Substitutions in a minibinder against a Pseudomonas adhesin

The target was an adhesin from Pseudomonas: MKARFLAIPFLALAAGSVTAAETIEKQIQVVAQVPTEKFFVEPVGNWMDDPQTLTWNPQREDFGDIRRQFQAKSTIGPVTAFLLNQPEVVSGIDKFGLSVTLAGKALGLTPVPLLTKEQAAAGTTMDFVVSAVKPTGGYKPGSYQGMVNMMFESEAPGGA

The starting minibinder was: MDERDFEKFFIQLSTADDPTDEEREEMRRNFRRQRERAIRAAERYLERNGGRSARYLRFRYRR

This is the structural model for those sequences.
Amino acid sequence: MKARFLAIPFLALAAGSVTAAETIEKQIQVVAQVPTEKFFVEPVGNWMDDPQTLTWNPQREDFGDIRRQFQAKSTIGPVTAFLLNQPEVVSGIDKFGLSVTLAGKALGLTPVPLLTKEQAAAGTTMDFVVSAVKPTGGYKPGSYQGMVNMMFESEAPGGA
Amino acid sequence: MDERDFEKFFIQLSTADDPTDEEREEMRRNFRRQRERAIRAAERYLERNGGRSARYLRFRYRR
Repeated sequence: MKARFLAIPFLALAAGSVTAAETIEKQIQVVAQVPTEKFFVEPVGNWMDDPQTLTWNPQREDFGDIRRQFQAKSTIGPVTAFLLNQPEVVSGIDKFGLSVTLAGKALGLTPVPLLTKEQAAAGTTMDFVVSAVKPTGGYKPGSYQGMVNMMFESEAPGGA
Repeated sequence: MDERDFEKFFIQLSTADDPTDEEREEMRRNFRRQRERAIRAAERYLERNGGRSARYLRFRYRR
């Protein structure tokens, strides 16, 4: 009777196996509560806290670029992005368009591949550049405002 | 597995480097309206492309 409990079953009972399984499960639960995302995109730094300023250069008669960075990581699959609407800035009836690039790729209204599965899994910093598109006849005076609205997506490979 | 996840960013731009209080308030109203429209556009996209699994997606404006 005593031999069945103490030799082999108790070594198989060794708290290590049960403790390891419980520790893994508890650790998984804690990780799932705090930084649990399989996919994230974040601005590098705090520039998103404020509106981005398009700065006029009187010598060039044009605006400078807005240059920022995003960091993205995904264990789901590759990362794509697109613009939710045509980006522009307006002042009354006057407007001009914006050109948006991420990771050196021009964004439009349909998804554009940004990161492969491998790049996304490793975590990648992407350059984000917004440029004014000079309107026909040049810029009109005014205070312009607008938005760049974009969506990132990561999808498991398999449907394509 | 149709595992998908999304992130959205609504980035405000202005040419005003020193707006008056009135200009700043108008900008806030315009940005709020444009963000609301962009949110609706994003929701329509999710419904068309992930509607069946929308209940399982992490839907965030930023993360």

All structures and effects on binding described here were computed, not measured.

1. After D5M+Q34W, the binder was predicted to bind tighter, and this candidate became the reference, the design on which further substitutions were made. On the binder's strand, Met5 kept the backbone hydrogen bond to target Ser154 and the contact with Phe39, and also reached Ile76. On its first helix, Gln34 had rested against target Met147, whereas Trp34 covered Val90, Gln145 and Gly146 as well. Both substitutions plausibly buried more nonpolar surface, but their shares could not be separated.

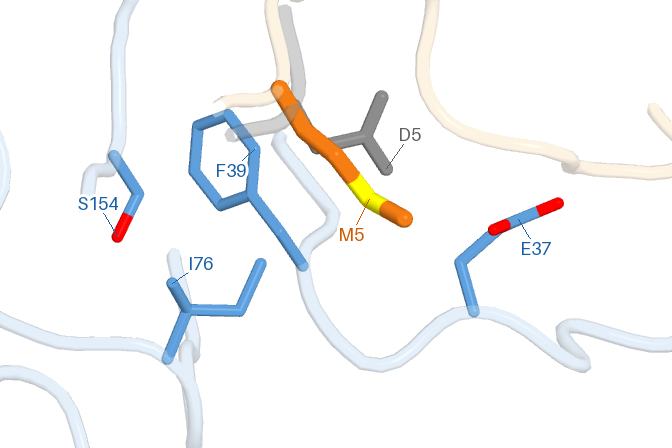
Binder D5M is shown with the old side chain gray, the new one orange, and target Glu37, Phe39, Ile76 and Ser154 blue. Throughout, dashed lines are the polar contacts of just the one model drawn; the text follows the consensus of the predictions, so the two can differ.

2. Given R4D+I11K, the candidate was expected to fall far short of the reference, and no reliable complex emerged. Binder Arg4 had formed salt bridges with target Glu153 and Glu155, which an aspartate would probably repel. Binder Ile11 had nestled against target Trp47, Met48 and Phe128, where burying a lysine's charge should be costly. Either change might have sufficed.

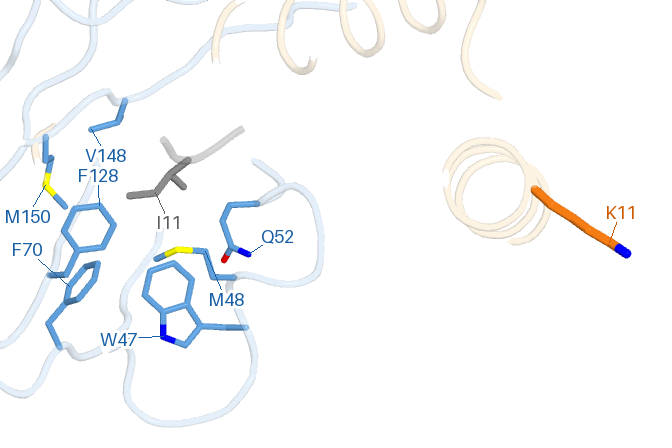
Binder I11K is overlaid on the reference pose near target Trp47, Met48 and Phe128.

3. Introducing R4Q+S14V brought a large decline in predicted binding. Binder Gln4 hydrogen-bonded to target Glu153, but the salt bridges were gone. Binder Val14 kept the backbone bonds to target Gln52 and Leu54 and added contact with Pro51. The binder also shifted, its Phe9 leaving target Pro43 and its Thr15 leaving target Leu54. The lost charge was a plausible cause, though the valine could not be cleared.

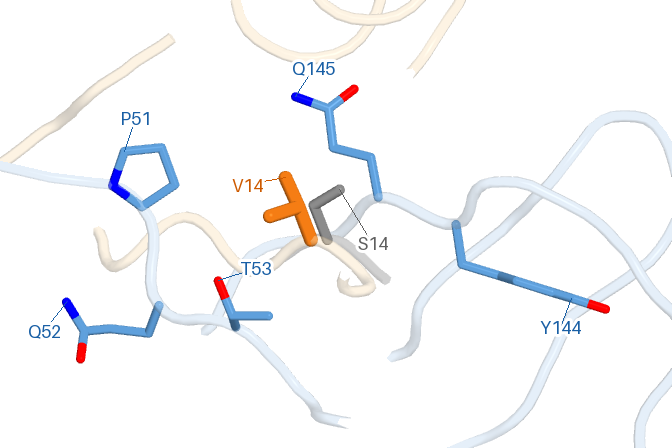
Binder S14V is shown beside target Pro51, Gln52 and Thr53.

4. After F9M+I11K, the binder was predicted to bind far more loosely and could not be placed with confidence. Its Phe9 had filled a hydrophobic pocket lined by target Val41, Pro43, Met48, Phe70 and Phe152, which a flexible methionine might fill less well. Lysine at binder position 11 was shared with candidate 2, strengthening the suspicion that charge was unwelcome there.

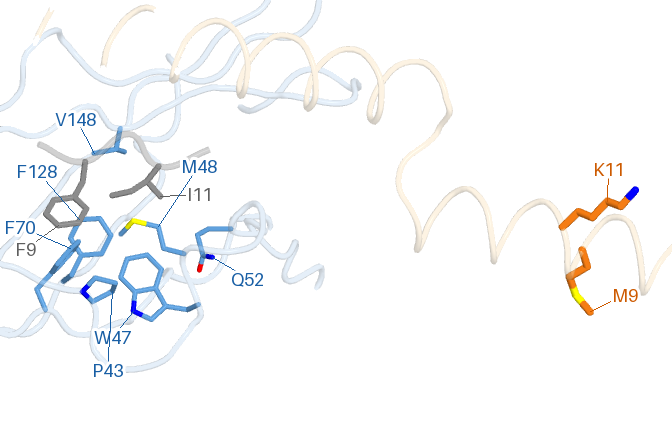
Binder F9M+I11K is overlaid on the reference pose among target Pro43, Trp47, Met48, Phe70 and Phe128.

5. Given M5Q+A54S, the candidate was expected to roughly equal the reference, which was retained. Binder Gln5 lay against target Phe39 and Ile76 as methionine had, suggesting that a long, uncharged side chain was enough. On the binder's second helix, Ser54 gave up the alanine's contact with target Phe39 at no apparent net cost.

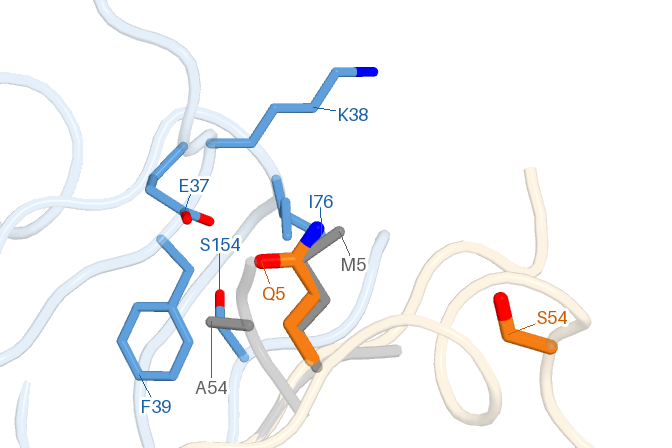
Binder M5Q+A54S is shown with target Lys38, Phe39, Ile76 and Ser154.

6. Introducing D2L+L57Y produced a steep drop in modelled binding. Near the binder's N-terminus, Leu2 met target Glu155, whereas Asp2 had met target Gly159. Binder Leu57 had only grazed target Val34, and the tyrosine found no lasting partner. The pose moved, drawing binder Leu13 away from target Leu98 and Gly146. The local contacts did not explain so large an effect.

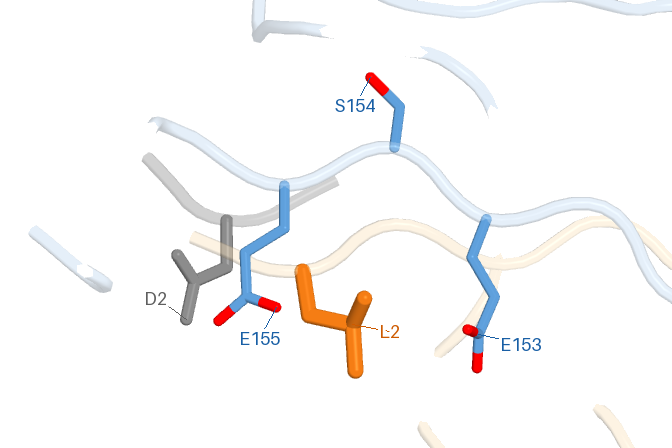
Binder D2L is shown near target Glu153, Ser154 and Glu155, with the old binder laid onto the new pose.

7. After D17N+E26L, the binder was predicted to bind much as before, and neither substitution was kept. Binder residue 17, in the loop after the strand, only brushed target Thr53 in either form, as did helical residue 26 with target Gln145. Both acidic groups were apparently too peripheral to matter much.

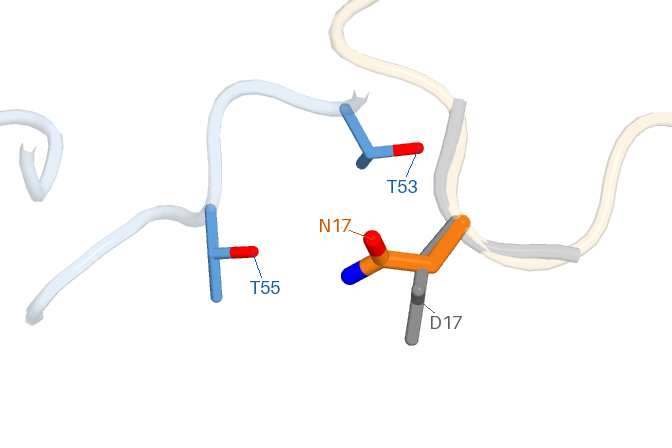
Binder D17N is shown beside target Thr53 and Thr55.

8. Given L46H+R62K, the candidate was expected to be about level with the reference, which stayed in place. Binder His46 leaned on target Met151 as leucine had, so this helix position seemed not to require an aliphatic side chain. Binder Lys62 made glancing contact with target Ile28 and Gln29, whereas the arginine had held no stable contact.

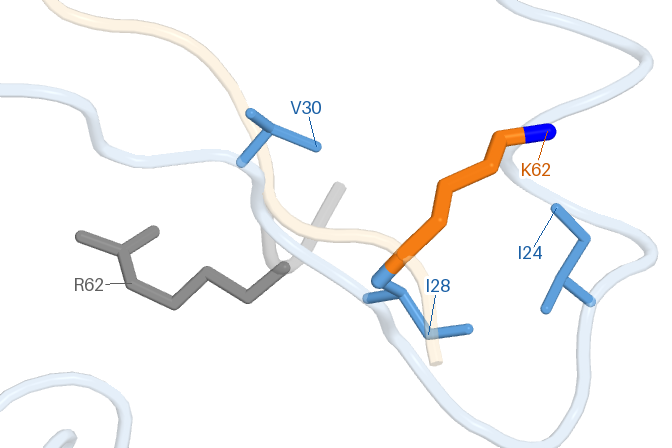
Binder R62K is shown near target Ile24, Ile28 and Val30, with the old binder laid onto the new pose.

9. Introducing D2S+F9L gave a large loss of predicted binding and left the binding mode unresolved. Binder Asp2 had touched only target Gly159, while binder Phe9 had sat deep among target side chains including Phe70 and Phe152. Leucine is hydrophobic but smaller and not aromatic, so an underfilled pocket seemed the likelier explanation.

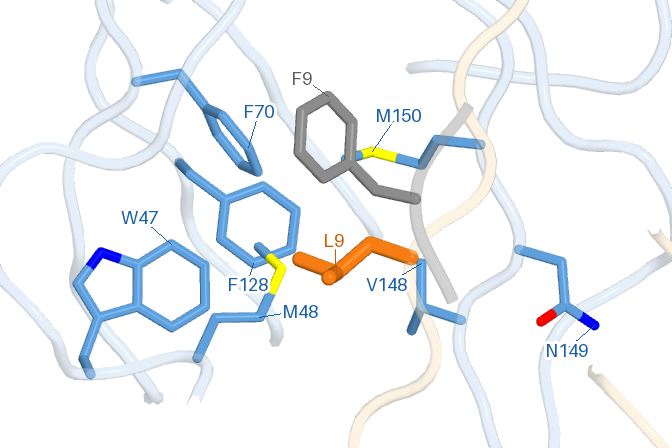
Binder F9L is overlaid on the reference pose near target Met48, Phe70 and Met150.

10. After N30V+Y45W, the binder was predicted to bind much more weakly. On its first helix, Val30 still touched target Gln145 but could not make the asparagine's hydrogen bond. Binder Trp45 kept the tyrosine's contact with target Phe82 and added Leu84. The missing hydrogen bond or an awkward fit of the larger ring may have outweighed the extra packing.

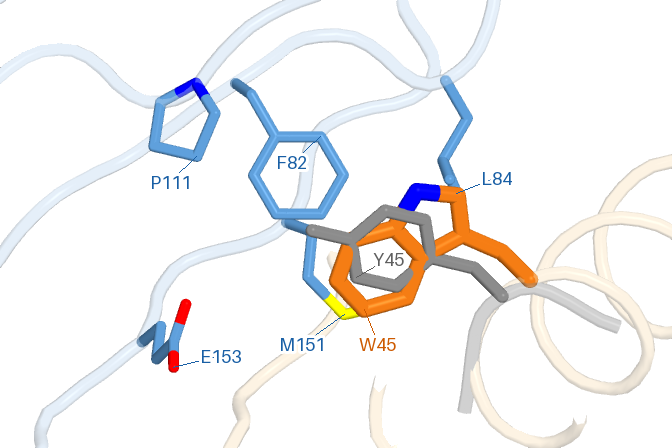
Binder Y45W is shown with target Phe82, Leu84, Pro111 and Met151.

11. Given R55Y+F59L, the candidate was expected to bind about as well as the reference, and it was not carried forward. Binder Tyr55 lost the arginine's salt bridge to target Glu37, and binder residue 59 had no persistent contact in either form. That ion pair from the second helix therefore appeared dispensable.

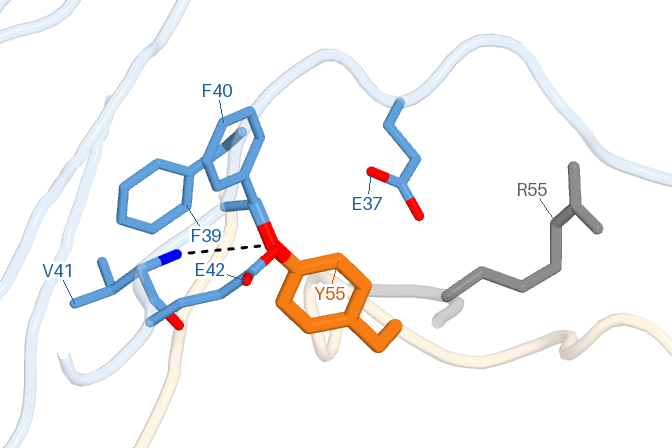
Binder R55Y is shown near target Glu37, Phe39 and Glu42, with the old binder laid onto the new pose.

12. Introducing L13T+R62K caused a sharp decline in computed binding, with no trustworthy pose. Binder Leu13 had been tucked among target residues including Leu54, Ile66, Leu98 and Val148. Because R62K had been tolerated in candidate 8, the probable cause was the threonine, short and polar for that hydrophobic pocket.

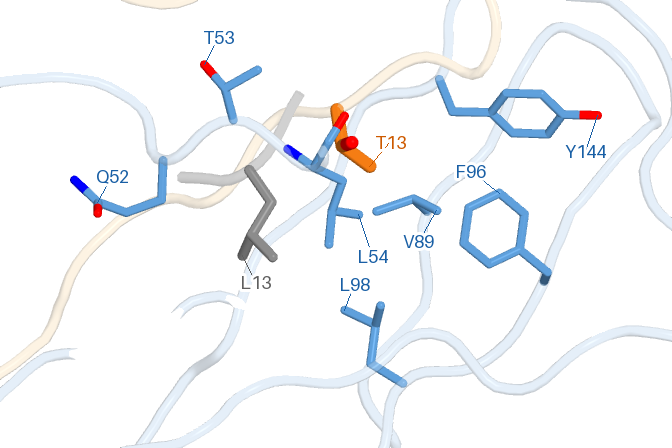
Binder L13T is overlaid on the reference pose near target Leu54, Val89, Phe96 and Leu98.

13. After E23W+L46P, the binder was predicted to bind far less tightly, and its placement became uncertain. Its Glu23 had only skimmed target Ser143, while its Leu46 had rested on target Met151. Histidine had been accepted at position 46, so proline may have acted by distorting the helix, although the tryptophan could also have contributed.

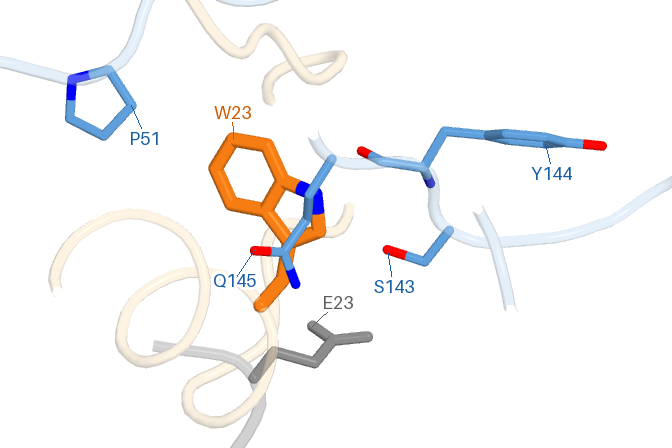
Binder E23W is overlaid on the reference pose near target Ser143, Tyr144 and Gln145.

14. Given D2N+T15W, the candidate was expected to fall well below the reference, and it yielded no convincing complex. Binder Thr15, just past the strand, had fitted against target Leu54, Phe63 and Tyr144 and hydrogen-bonded to the Tyr144 backbone. Tryptophan lacks the hydroxyl and probably crowded this site, a more drastic change than asparagine at the binder's tip.

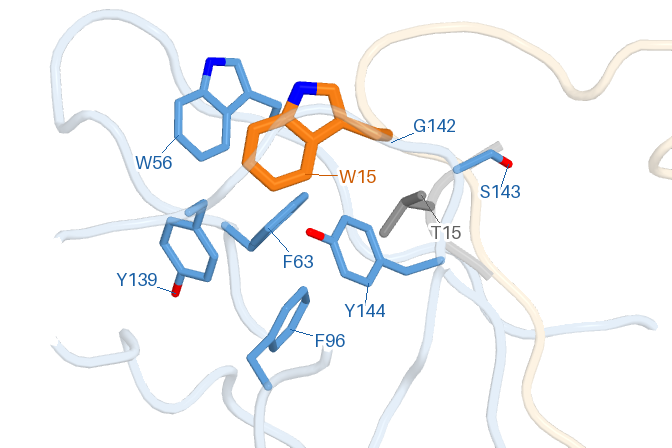
Binder T15W is overlaid on the reference pose near target Trp56, Phe63, Phe96 and Tyr144.

15. Introducing D2S+S14T gave an improvement in predicted binding, and this candidate became the reference. Binder Thr14 preserved the backbone bonds to target Gln52 and Leu54 and gained packing against Thr53. Threonine favors strands and, unlike the valine of candidate 3, retains a hydroxyl, which may have suited this polar neighborhood. Binder Ser2 only flanked target Glu155, Ala156 and Gly159, though its share was not isolated. Its acceptance here pointed further to F9L as the trouble in candidate 9.

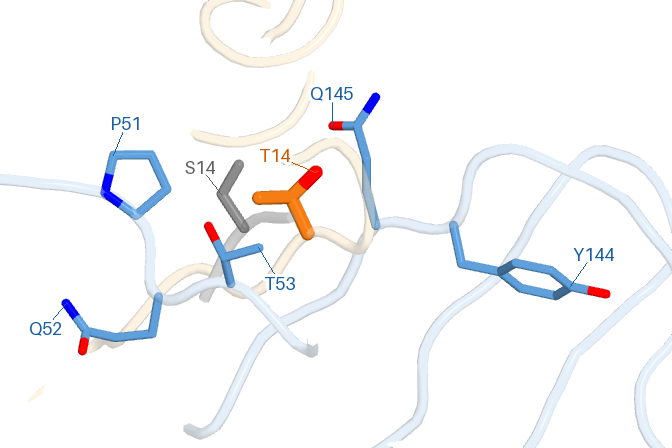
Binder S14T is shown beside target Pro51, Gln52 and Thr53.

16. After M5E+F10L, the binder was predicted to bind much more loosely than the new reference. Its Glu5 still reached target Phe39 and Ile76, but brought a charge to that nonpolar patch. Binder Leu10 kept the phenylalanine's contact with target Asn149 and added Met147. The pose changed, and binder Leu13 withdrew from target Leu54 and Ile66. A penalty for negative charge would fit all the residues seen at position 5, but losing the ring at position 10 may also have mattered.

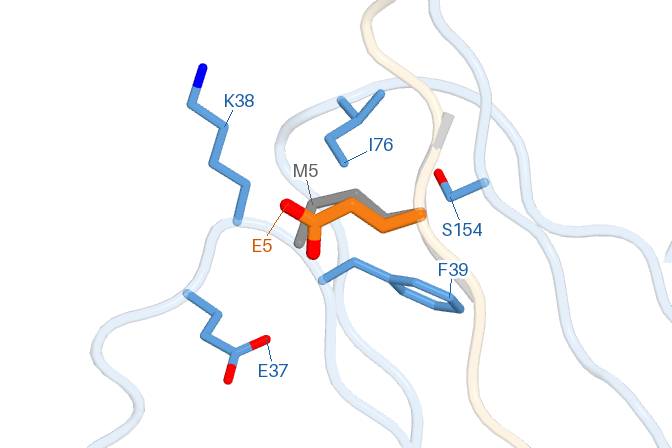
Binder M5E is shown with target Glu37, Lys38, Phe39 and Ile76.

17. Given F10Y+Q12I, the candidate was expected to trail the reference by a wide margin. Binder Tyr10 lay on target Asn149 as phenylalanine had. Binder Ile12 held on to target Pro51 and Gln52 but lost Met147, and binder Thr14 parted from target Thr53. These modest changes did not readily account for the size of the drop.

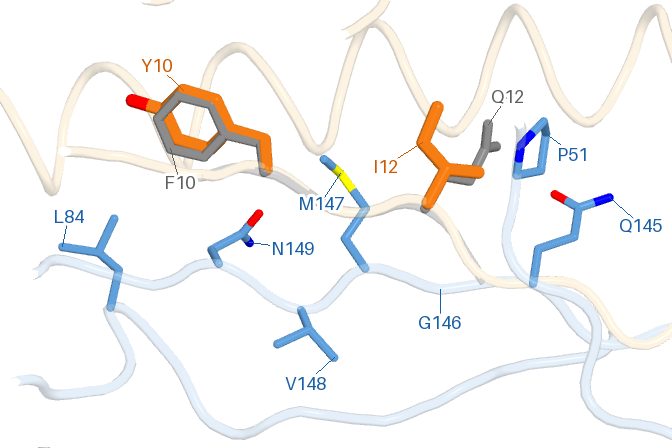
Binder F10Y+Q12I is shown with target Pro51, Met147 and Asn149.

18. Introducing L13H+Y61W led to a large fall in modelled binding, without a dependable pose. Binder Tyr61 had scarcely reached target Thr36, whereas binder Leu13 had been enclosed by target Leu54, Ile66, Leu98, Val130, Met147 and Val148. As in candidate 12, a polar side chain in this pocket was the likelier cause.

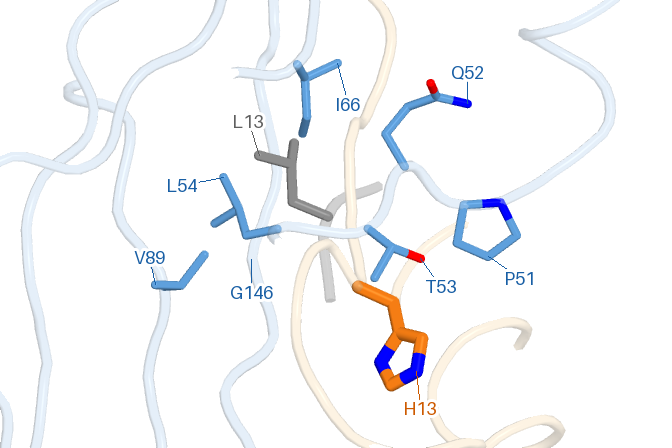
Binder L13H is overlaid on the reference pose near target Leu54, Ile66 and Val89.

19. After E7M+Q12T, the binder was predicted to bind far more weakly and could not be positioned reliably. Its Glu7 had lain against target Phe39 and Val41, close to the like charge of Glu37, so methionine might have seemed a good match. Binder Gln12 had contacted target Pro51 and Met147. Threonine is beta-branched like the isoleucine of candidate 17, hinting that position 12 disfavored that shape, but neither was tested alone.

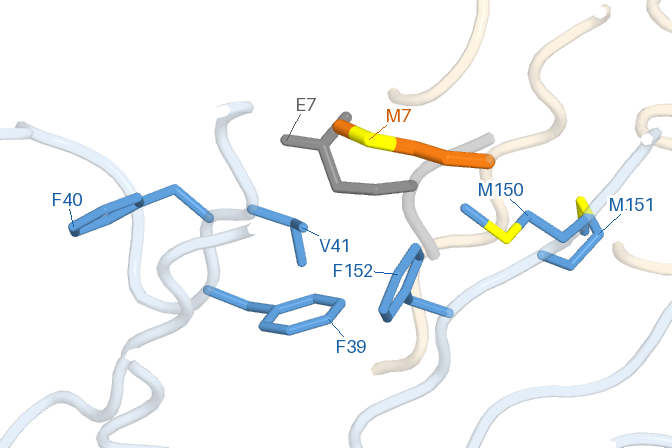
Binder E7M is overlaid on the reference pose near target Phe39, Val41 and Phe152.

The best design carried D2S+D5M+S14T+Q34W, from candidates 1 and 15. Its interface was modelled with confidence, and it was predicted to bind far better than the starting minibinder.

Its sequence was: MSERMFEKFFIQLTTADDPTDEEREEMRRNFRRWRERAIRAAERYLERNGGRSARYLRFRYRR

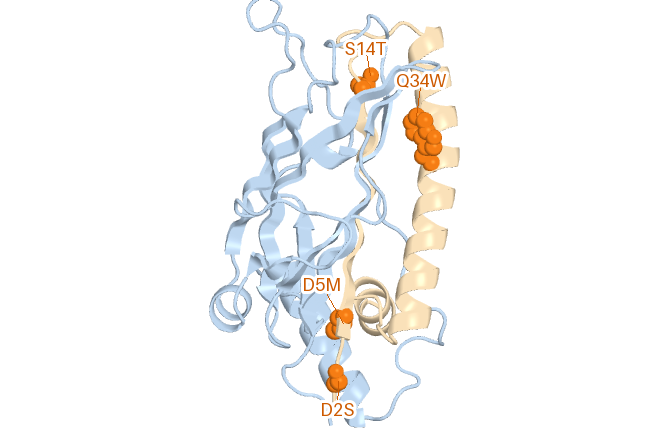
The final complex is shown with the target pale blue, the binder pale orange and the side chains of D2S+D5M+S14T+Q34W as orange spheres.

Overall, the predictions favored a binder strand that paired its backbone with the target from Tyr144 to Ala156 and sank alternate side chains into a hydrophobic groove. On the binder, that meant an aromatic Phe9, aliphatic Ile11 and Leu13, and a small, hydrogen-bonding Thr15. They also favored a positive charge at binder position 4, facing target Glu153 and Glu155, and a long, uncharged side chain at position 5, over target Phe39 and Ile76. Threonine at binder position 14 and tryptophan at 34, the latter covering target Gln145 to Met147, each accompanied a predicted gain. Binder Glu7, Phe10, Gln12, Asn30 and Tyr45 were safest left alone.

Because substitutions came in pairs, these assignments remained inferences. With that caution, the predictions argued against charged or polar groups at binder positions 11 and 13, a smaller side chain at 9, bulk at 15, acids at 4 or 5, and proline in the first helix.